The target is an archaeal ASCH domain-containing protein.

Target sequence: MKALSLKQPWADLIVQGKKIIETRKWRTNFRGEFYIHASKSFDKKNCESFGIKNPVTGALIGKVELVNVKEYKNKKEFDEDYRKHFAKNFVRYGYLLRNIKRINPVPYKGKLNFFEVKTKHLNSV

Starting minibinder: NAEADLLAAALEYFLDRINSSDASDSSKVRMFKDFMKFLEELIEETSDPELKEMVQELKEEVEELYGEFLEETEDEAAEELEEEKAKEKQ

In silico complex, binder last:
Amino acid sequence: MKALSLKQPWADLIVQGKKIIETRKWRTNFRGEFYIHASKSFDKKNCESFGIKNPVTGALIGKVELVNVKEYKNKKEFDEDYRKHFAKNFVRYGYLLRNIKRINPVPYKGKLNFFEVKTKHLNSV
Amino acid sequence: NAEADLLAAALEYFLDRINSSDASDSSKVRMFKDFMKFLEELIEETSDPELKEMVQELKEEVEELYGEFLEETEDEAAEELEEEKAKEKQ
Repeated sequence: MKALSLKQPWADLIVQGKKIIETRKWRTNFRGEFYIHASKSFDKKNCESFGIKNPVTGALIGKVELVNVKEYKNKKEFDEDYRKHFAKNFVRYGYLLRNIKRINPVPYKGKLNFFEVKTKHLNSV
Repeated sequence: NAEADLLAAALEYFLDRINSSDASDSSKVRMFKDFMKFLEELIEETSDPELKEMVQELKEEVEELYGEFLEETEDEAAEELEEEKAKEKQ
């Protein structure tokens, strides 16, 4: 199963079901279930703004499904989805997320973009 | 758009090589720089303004990913140093 690494608080907002669009400058052909990975680095100012003092980092924290990729034609169209992506700066693409599940944090080394997770390291107990 | 899909596939292929490679961190730095140089050359050689803009946006994404790679590499080095210091005090 693939994973995607994000800085906190954005990873937490996804697994809470608040952020249902991940914004990217580039599209992907990938569709399906993937882990949300909280990266080691985090956005301290935005974590404070969302009331997150000690974010989980360096771990898999949830699962979601990438169901479609939306292309935003302009900033107006992008900003209409603000409550779904929480991004202020215009980018071209939104990855539409569904079927969100929180998991107990599993320490895991992040990699760039979508990366494969070795299932032998994940115990479901 | 066929060009955008091809460029997305090229990025994914490059990142799969970075993520799966046994190469050293310095070799991966070179792989990033070679890919960014390739994208610069593609921008210069392309006459289509729309394709030129697409490749420019891709290069900016690769630059961001390179920054993330460097940050993680520095964090790992710092952790290894702290672990070595802790062992020396034992």

All structures and binding outcomes here are computed predictions, not measurements.

What does glutamine in place of Asp16, in the binder's first helix, do? This candidate ranks higher than the starting design and becomes the incumbent, the design to beat. Asp16 only grazes target Phe114, and Gln16 has no lasting contact. Elsewhere, binder Glu53 gains a salt bridge to target Arg92, while the first helix loses contacts with target Arg27 and Thr28. These mixed changes do not clearly explain the gain.

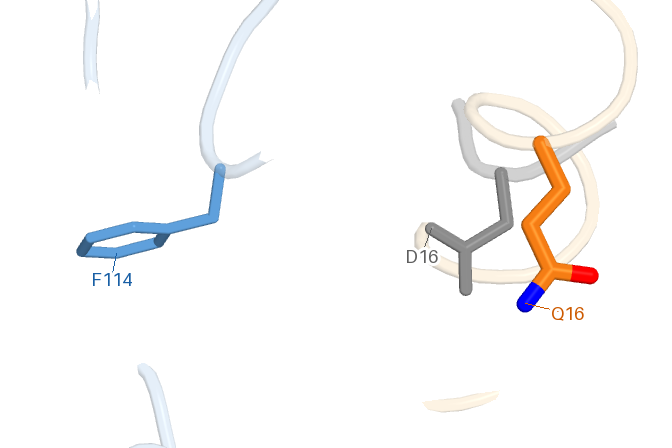
Glutamine in place of Asp16 near target Phe114, with the old side chain gray, the new one orange and target residues blue. The close-ups each come from a single predicted structure, whose polar contacts are dashed; the description keeps to bonds found in a majority of the models.

How does the third helix take arginine in place of Glu53, aspartate in place of Glu57 and glycine in place of Glu60? The candidate is predicted to bind better, and all three substitutions are kept. Both Glu53 and Glu57 give up salt bridges to target Arg92, and Arg53 puts a like charge beside it. Asp57 still rests against target Trp26, and position 60 remains only marginally in touch with target Lys25. Binder Glu61 gains a hydrogen bond to the Lys25 backbone, which may help, but no single substitution can be credited.

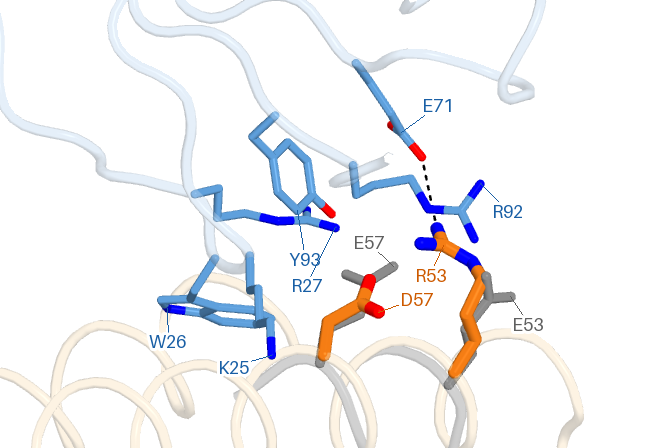
Aspartate in place of Glu57 and arginine in place of Glu53, with target Lys25, Trp26, Arg27, Glu71, Arg92 and Tyr93.

What about phenylalanine in place of Leu11, in the first helix? It is predicted to be advantageous and joins the incumbent. Leucine lies against target Trp26, whereas phenylalanine reaches both Trp26 and Asn113. Binder Leu65 also settles against target Leu112. The broader aromatic side chain probably fills the space beside the tryptophan more completely.

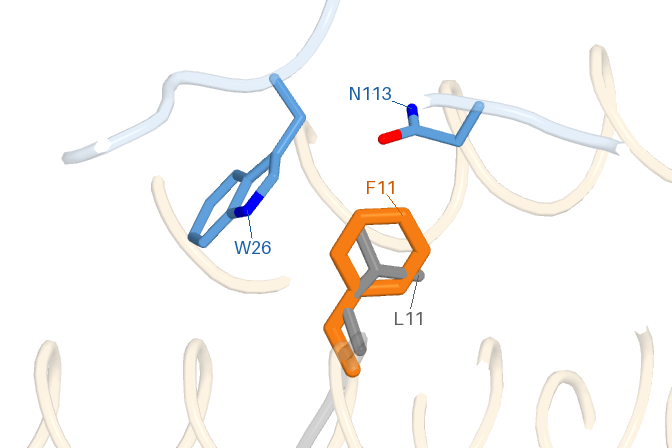
Phenylalanine in place of Leu11, with target Trp26 and Asn113.

Suppose the binder has lysine in place of Phe11 and, in the third helix, tyrosine in place of Glu71? This candidate ranks far lower, and the incumbent stays. In the incumbent, Phe11 covers target Trp26 and Asn113, and binder Glu71 forms a salt bridge with target Lys7. The candidate has no reliable bound structure. Putting a charge into a nonpolar contact could be responsible, as could removing the ion pair.

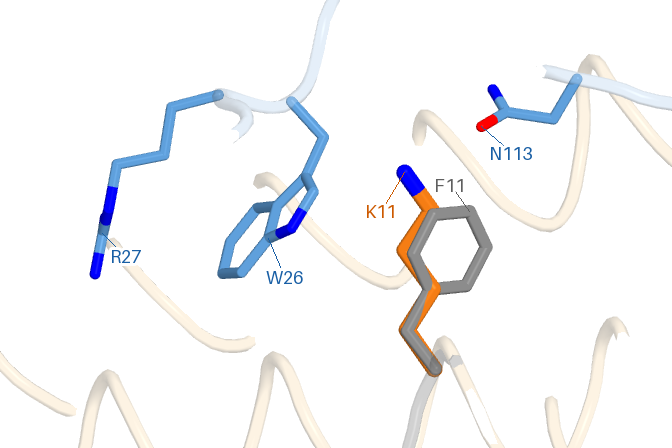
Lysine in place of Phe11, with target Trp26, Arg27 and Asn113.

What happens with only proline in place of the binder's Glu71? The substitution is predicted to be severely damaging and is dropped. No dependable pose emerges. Proline cannot pair with target Lys7 as glutamate does, and it also lacks the backbone hydrogen a helix needs, so the cost may lie in charge, helix shape or both.

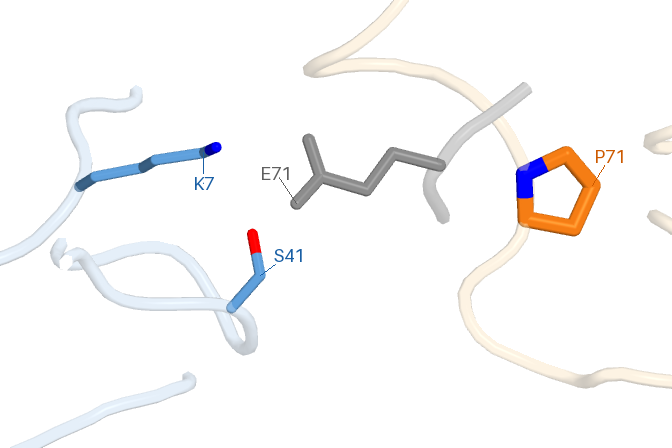
Proline in place of binder Glu71, overlaid on the earlier pose, with target Lys7 and Ser41.

How does the binder fare with tryptophan in place of Arg53, glutamine in place of Phe69 and glutamine in place of Glu79, all in the third helix? Predicted binding is much worse, so none is kept. In the incumbent, Arg53 pairs with the target's own Glu71, despite lying near target Arg27 and Arg92. Phe69 presses on target Leu112, and Glu79 just brushes target Lys40. The candidate cannot be placed with confidence. Losing the Arg53 salt bridge or the nonpolar cover on Leu112 seems likelier to matter than the change at 79.

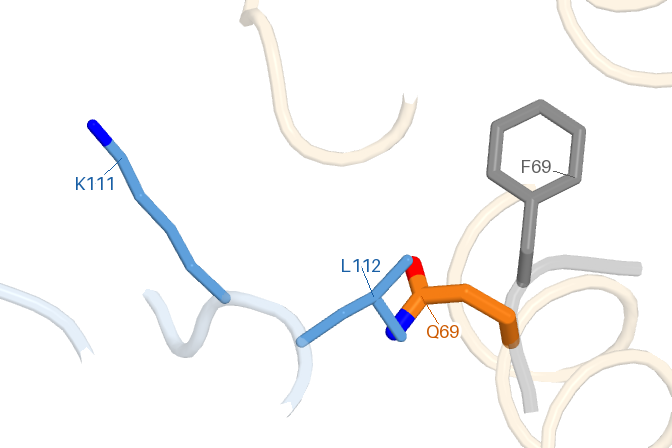
Glutamine in place of Phe69, overlaid on the earlier pose, with target Lys111 and Leu112.

What if tryptophan in place of Arg53 comes with tyrosine in place of Leu58, on the same helix? The pair ranks far below the incumbent and is discarded. Its position on the target is uncertain. The salt bridge to target Glu71 is again removed, and Leu58, which nestles against target Trp26, gives way to a bulkier ring that may not fit. Both candidates with Trp53 do badly, but neither tests it alone.

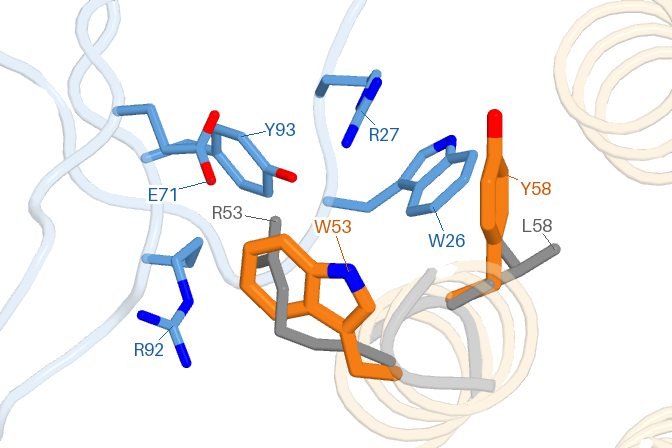
Tryptophan in place of Arg53 and tyrosine in place of Leu58, overlaid on the earlier pose, with target Trp26, Arg27, Glu71, Arg92 and Tyr93.

What comes of methionine in place of Ala8, in the first helix, and aspartate in place of Met54, in the third? The result ranks higher and becomes the incumbent. Ala8 scarcely reaches target Trp26, while the longer Met8 lies against both Trp26 and Arg27. Met54 packs against those same residues, and Asp54 keeps the Trp26 contact while forming a salt bridge with Arg27. Binder Glu71 also comes to rest on target Ser41. The pair plausibly works by giving the arginine a counter-charge while preserving the packing around it.

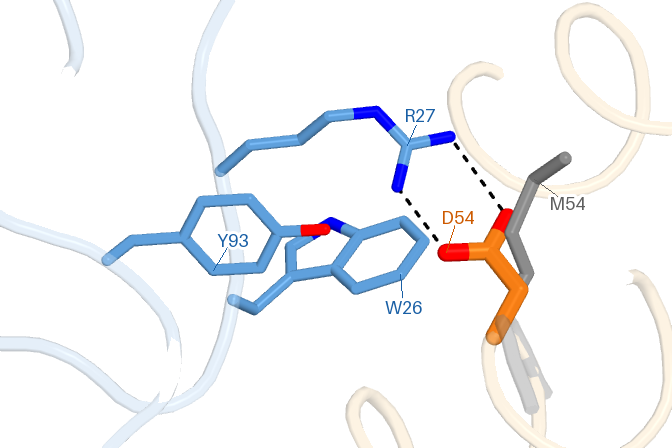
Aspartate in place of Met54, with target Trp26, Arg27 and Tyr93.

Consider methionine in place of Leu15, leucine in place of Asp54 and phenylalanine in place of Leu65: how does that compare? It is predicted to bind far worse and is set aside. The incumbent's Leu15 touches target Asn113, its Leu65 touches Leu112 and Asn113, and its Asp54 pairs with Arg27. No trustworthy complex is predicted for the candidate. An earlier incumbent did without the charge at 54, so altered packing around Asn113 may share the blame.

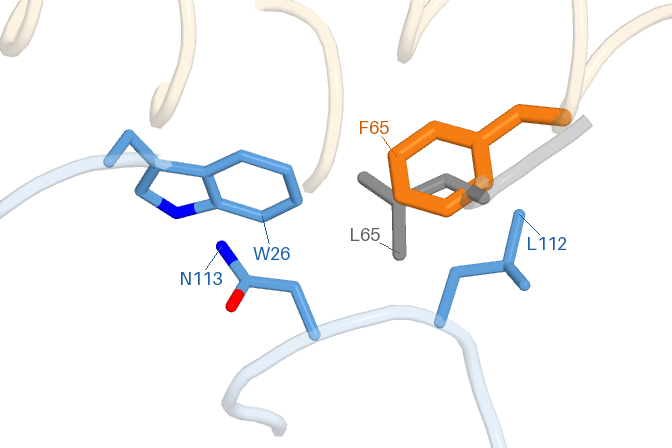
Phenylalanine in place of Leu65, with target Trp26, Leu112 and Asn113.

What is the effect of phenylalanine in place of Asp57, glutamine in place of Glu61 and tyrosine in place of Glu68, along the third helix? Together they are predicted to be very damaging, and the incumbent stands. Its Asp57 and Glu61 both flank target Trp26 and form salt bridges, with target Arg92 and Arg24 respectively. Glu61 also bonds to the target's Lys25 backbone, while Glu68 only skims target Leu112. The candidate finds no convincing pose, perhaps because it strips negative charge from a surface facing arginines.

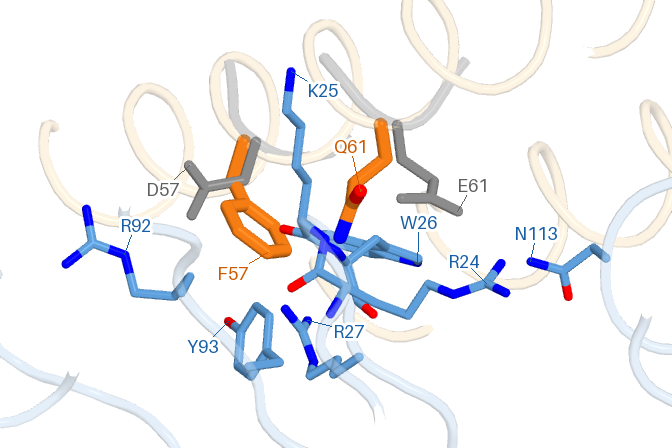
Glutamine in place of Glu61 and phenylalanine in place of Asp57, overlaid on the earlier pose, with target Arg24, Lys25, Trp26, Arg27, Arg92, Tyr93 and Asn113.

Where do glutamate in place of Asp54 and lysine in place of binder Glu71 leave the design? It ranks lower, so neither is adopted. The longer Glu54 still pairs with target Arg27 but no longer lies on Trp26. Lys71 makes no steady contact, giving up target Lys7 and Ser41. Binder Glu79 leaves target Lys40, though Glu61 gains a hydrogen bond to target Asn113. Either substitution could account for the decline. A pose survives here, so the Lys7 salt bridge is not essential for placing the binder.

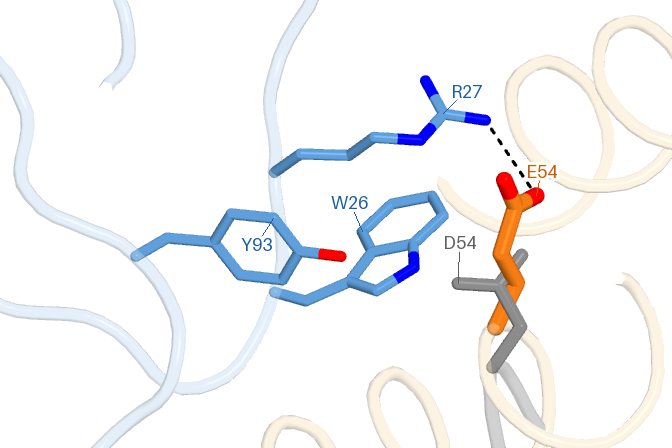
Glutamate in place of Asp54, with target Trp26, Arg27 and Tyr93.

And with asparagine in place of Phe11, glutamate in place of Asp57 and arginine in place of binder Glu71? This combination ranks much lower and goes no further. It yields no reliable pose. Asparagine removes the aromatic contact with target Trp26, and arginine offers target Lys7 a like charge. Glutamate at 57 has already reached target Trp26 and Arg92 in an earlier incumbent, which makes the other substitutions stronger suspects.

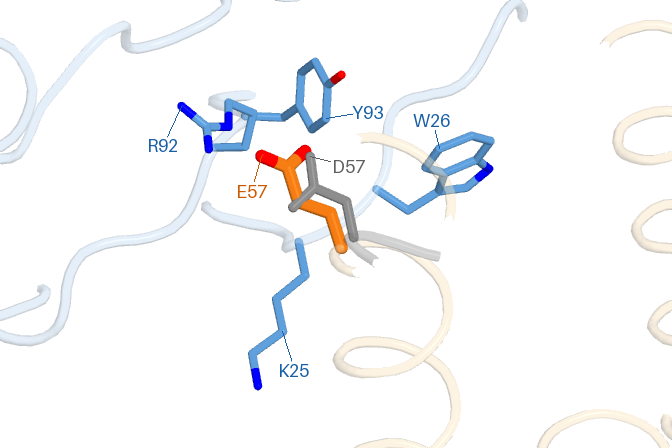
Glutamate in place of Asp57, overlaid on the earlier pose, with target Lys25, Trp26, Arg92 and Tyr93.

How does valine in place of Leu15, in the first helix, perform alone? It is predicted to bind far worse, and leucine stays. Leu15 sits against target Asn113, and with valine the binding arrangement becomes uncertain. Valine is shorter, branches nearer the backbone and favors helices less. Since the candidate with Met15 also fares poorly, this site may depend on leucine's particular shape.

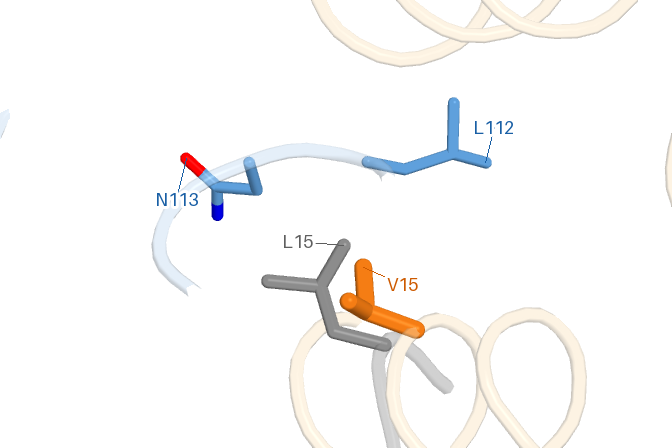
Valine in place of Leu15, with target Leu112 and Asn113.

What follows from methionine in place of Leu58, isoleucine in place of Glu72 and phenylalanine in place of Glu76, in the third helix? The set is predicted to be tolerated, ranking about level, and the incumbent is retained. Met58 preserves the packing on target Trp26. Glu72 hardly meets target Gly110, whereas Ile72 rests on Leu112. Phe76 forfeits the salt bridge to target Lys109, and binder Glu71 and Glu79 lose their packing on target Ser41 and Lys40. The gains and losses may cancel, or each may matter little.

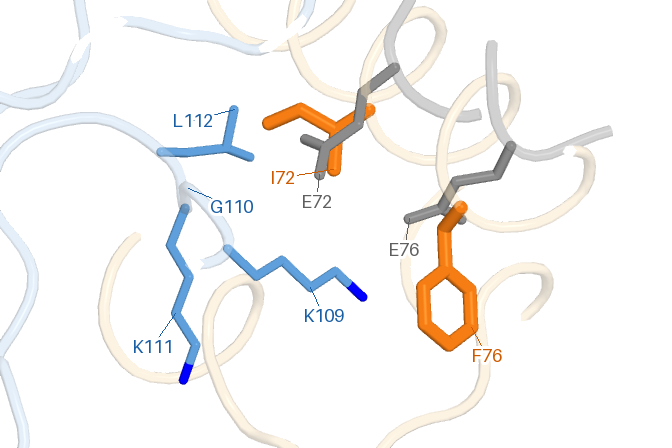
Isoleucine in place of Glu72 and phenylalanine in place of Glu76, with target Lys109, Gly110, Lys111 and Leu112.

What do arginine in place of Leu58 and glycine in place of binder Glu71 bring? The candidate falls far down the ranking and is not kept. No well-defined complex is predicted. Arginine puts a charge where leucine or methionine packs against target Trp26, on a basic stretch of the target. Glycine gives up target Lys7 and Ser41 and may loosen the helix. Their effects cannot be separated.

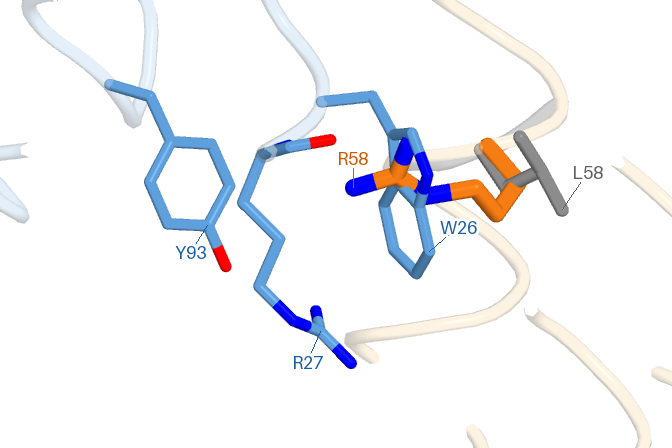
Arginine in place of Leu58, overlaid on the earlier pose, with target Trp26, Arg27 and Tyr93.

How does a candidate do with aspartate in place of Ser21, in the loop after the first helix, aspartate in place of Glu64 and isoleucine in place of Glu72? It is predicted to bind better and takes over as incumbent. Ser21 has no stable partner, while Asp21 forms salt bridges with target Lys111 and Lys118. Asp64 maintains glutamate's packing and salt bridge with target Lys25, and Ile72 only grazes target Gly110 and Leu112. Binder Met8 adds contact with target Thr28, while the packing on target Ser41 and Lys40 is lost. The new ion pairs are the likeliest source of the gain, though Asp21 is not tested alone.

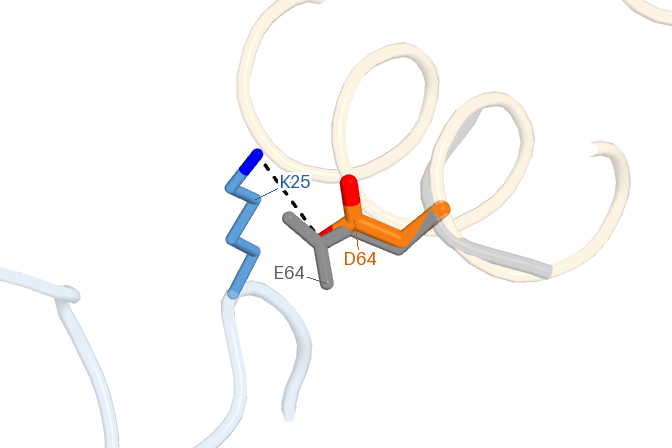
Aspartate in place of Glu64, with target Lys25.

This last incumbent is the best design overall, ranking far higher than the start, with a confidently predicted interface. It carries Met8, Phe11, Gln16, Asp21, Arg53, Asp54, Asp57, Gly60, Asp64 and Ile72.

Final sequence: NAEADLLMAAFEYFLQRINSDDASDSSKVRMFKDFMKFLEELIEETSDPELKRDVQDLKGEVEDLYGEFLEITEDEAAEELEEEKAKEKQ

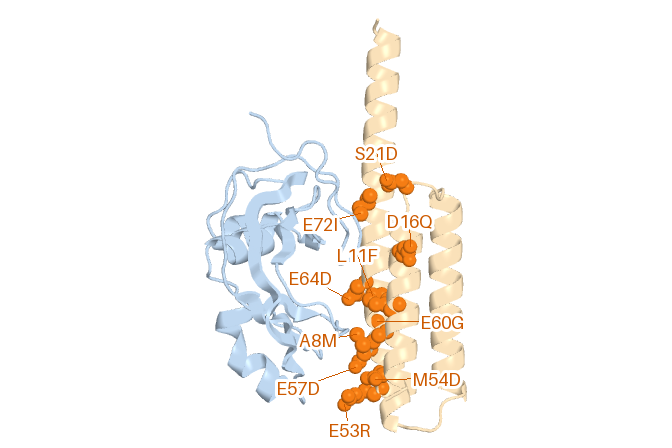
The final complex, with the target pale blue, the binder pale orange and side chains that differ from the start as orange spheres.

The predictions favor close nonpolar packing on two parts of this target. Around its Trp26, the binder uses Leu7, an aromatic ring at 11 and leucine or methionine at 58, with Met8 lying along target Arg27 to Asn29. At target Leu112 and Asn113, it uses Leu15, Ile18, Phe32, Leu65 and Phe69, while Asn19 hydrogen-bonds to the neighboring target backbone.

Around this packing, the predictions favor acids facing the target's basic residues: binder Asp54 with Arg27, Asp57 with Arg92, Glu61 with Arg24, Asp64 with Lys25, Glu71 with Lys7, and Asp21 with Lys111 and Lys118. Binder Arg53 is the exception, pairing with target Glu71, and the salt bridge from binder Glu76 appears more expendable.

The clearest substitutions to avoid are valine at 15 and proline at 71, each predicted to be damaging alone. On the weaker evidence of combined substitutions, the predictions also disfavor polar or charged side chains at 11, 58 and 69, tryptophan at 53, and the loss of acids at 57, 61 and 71.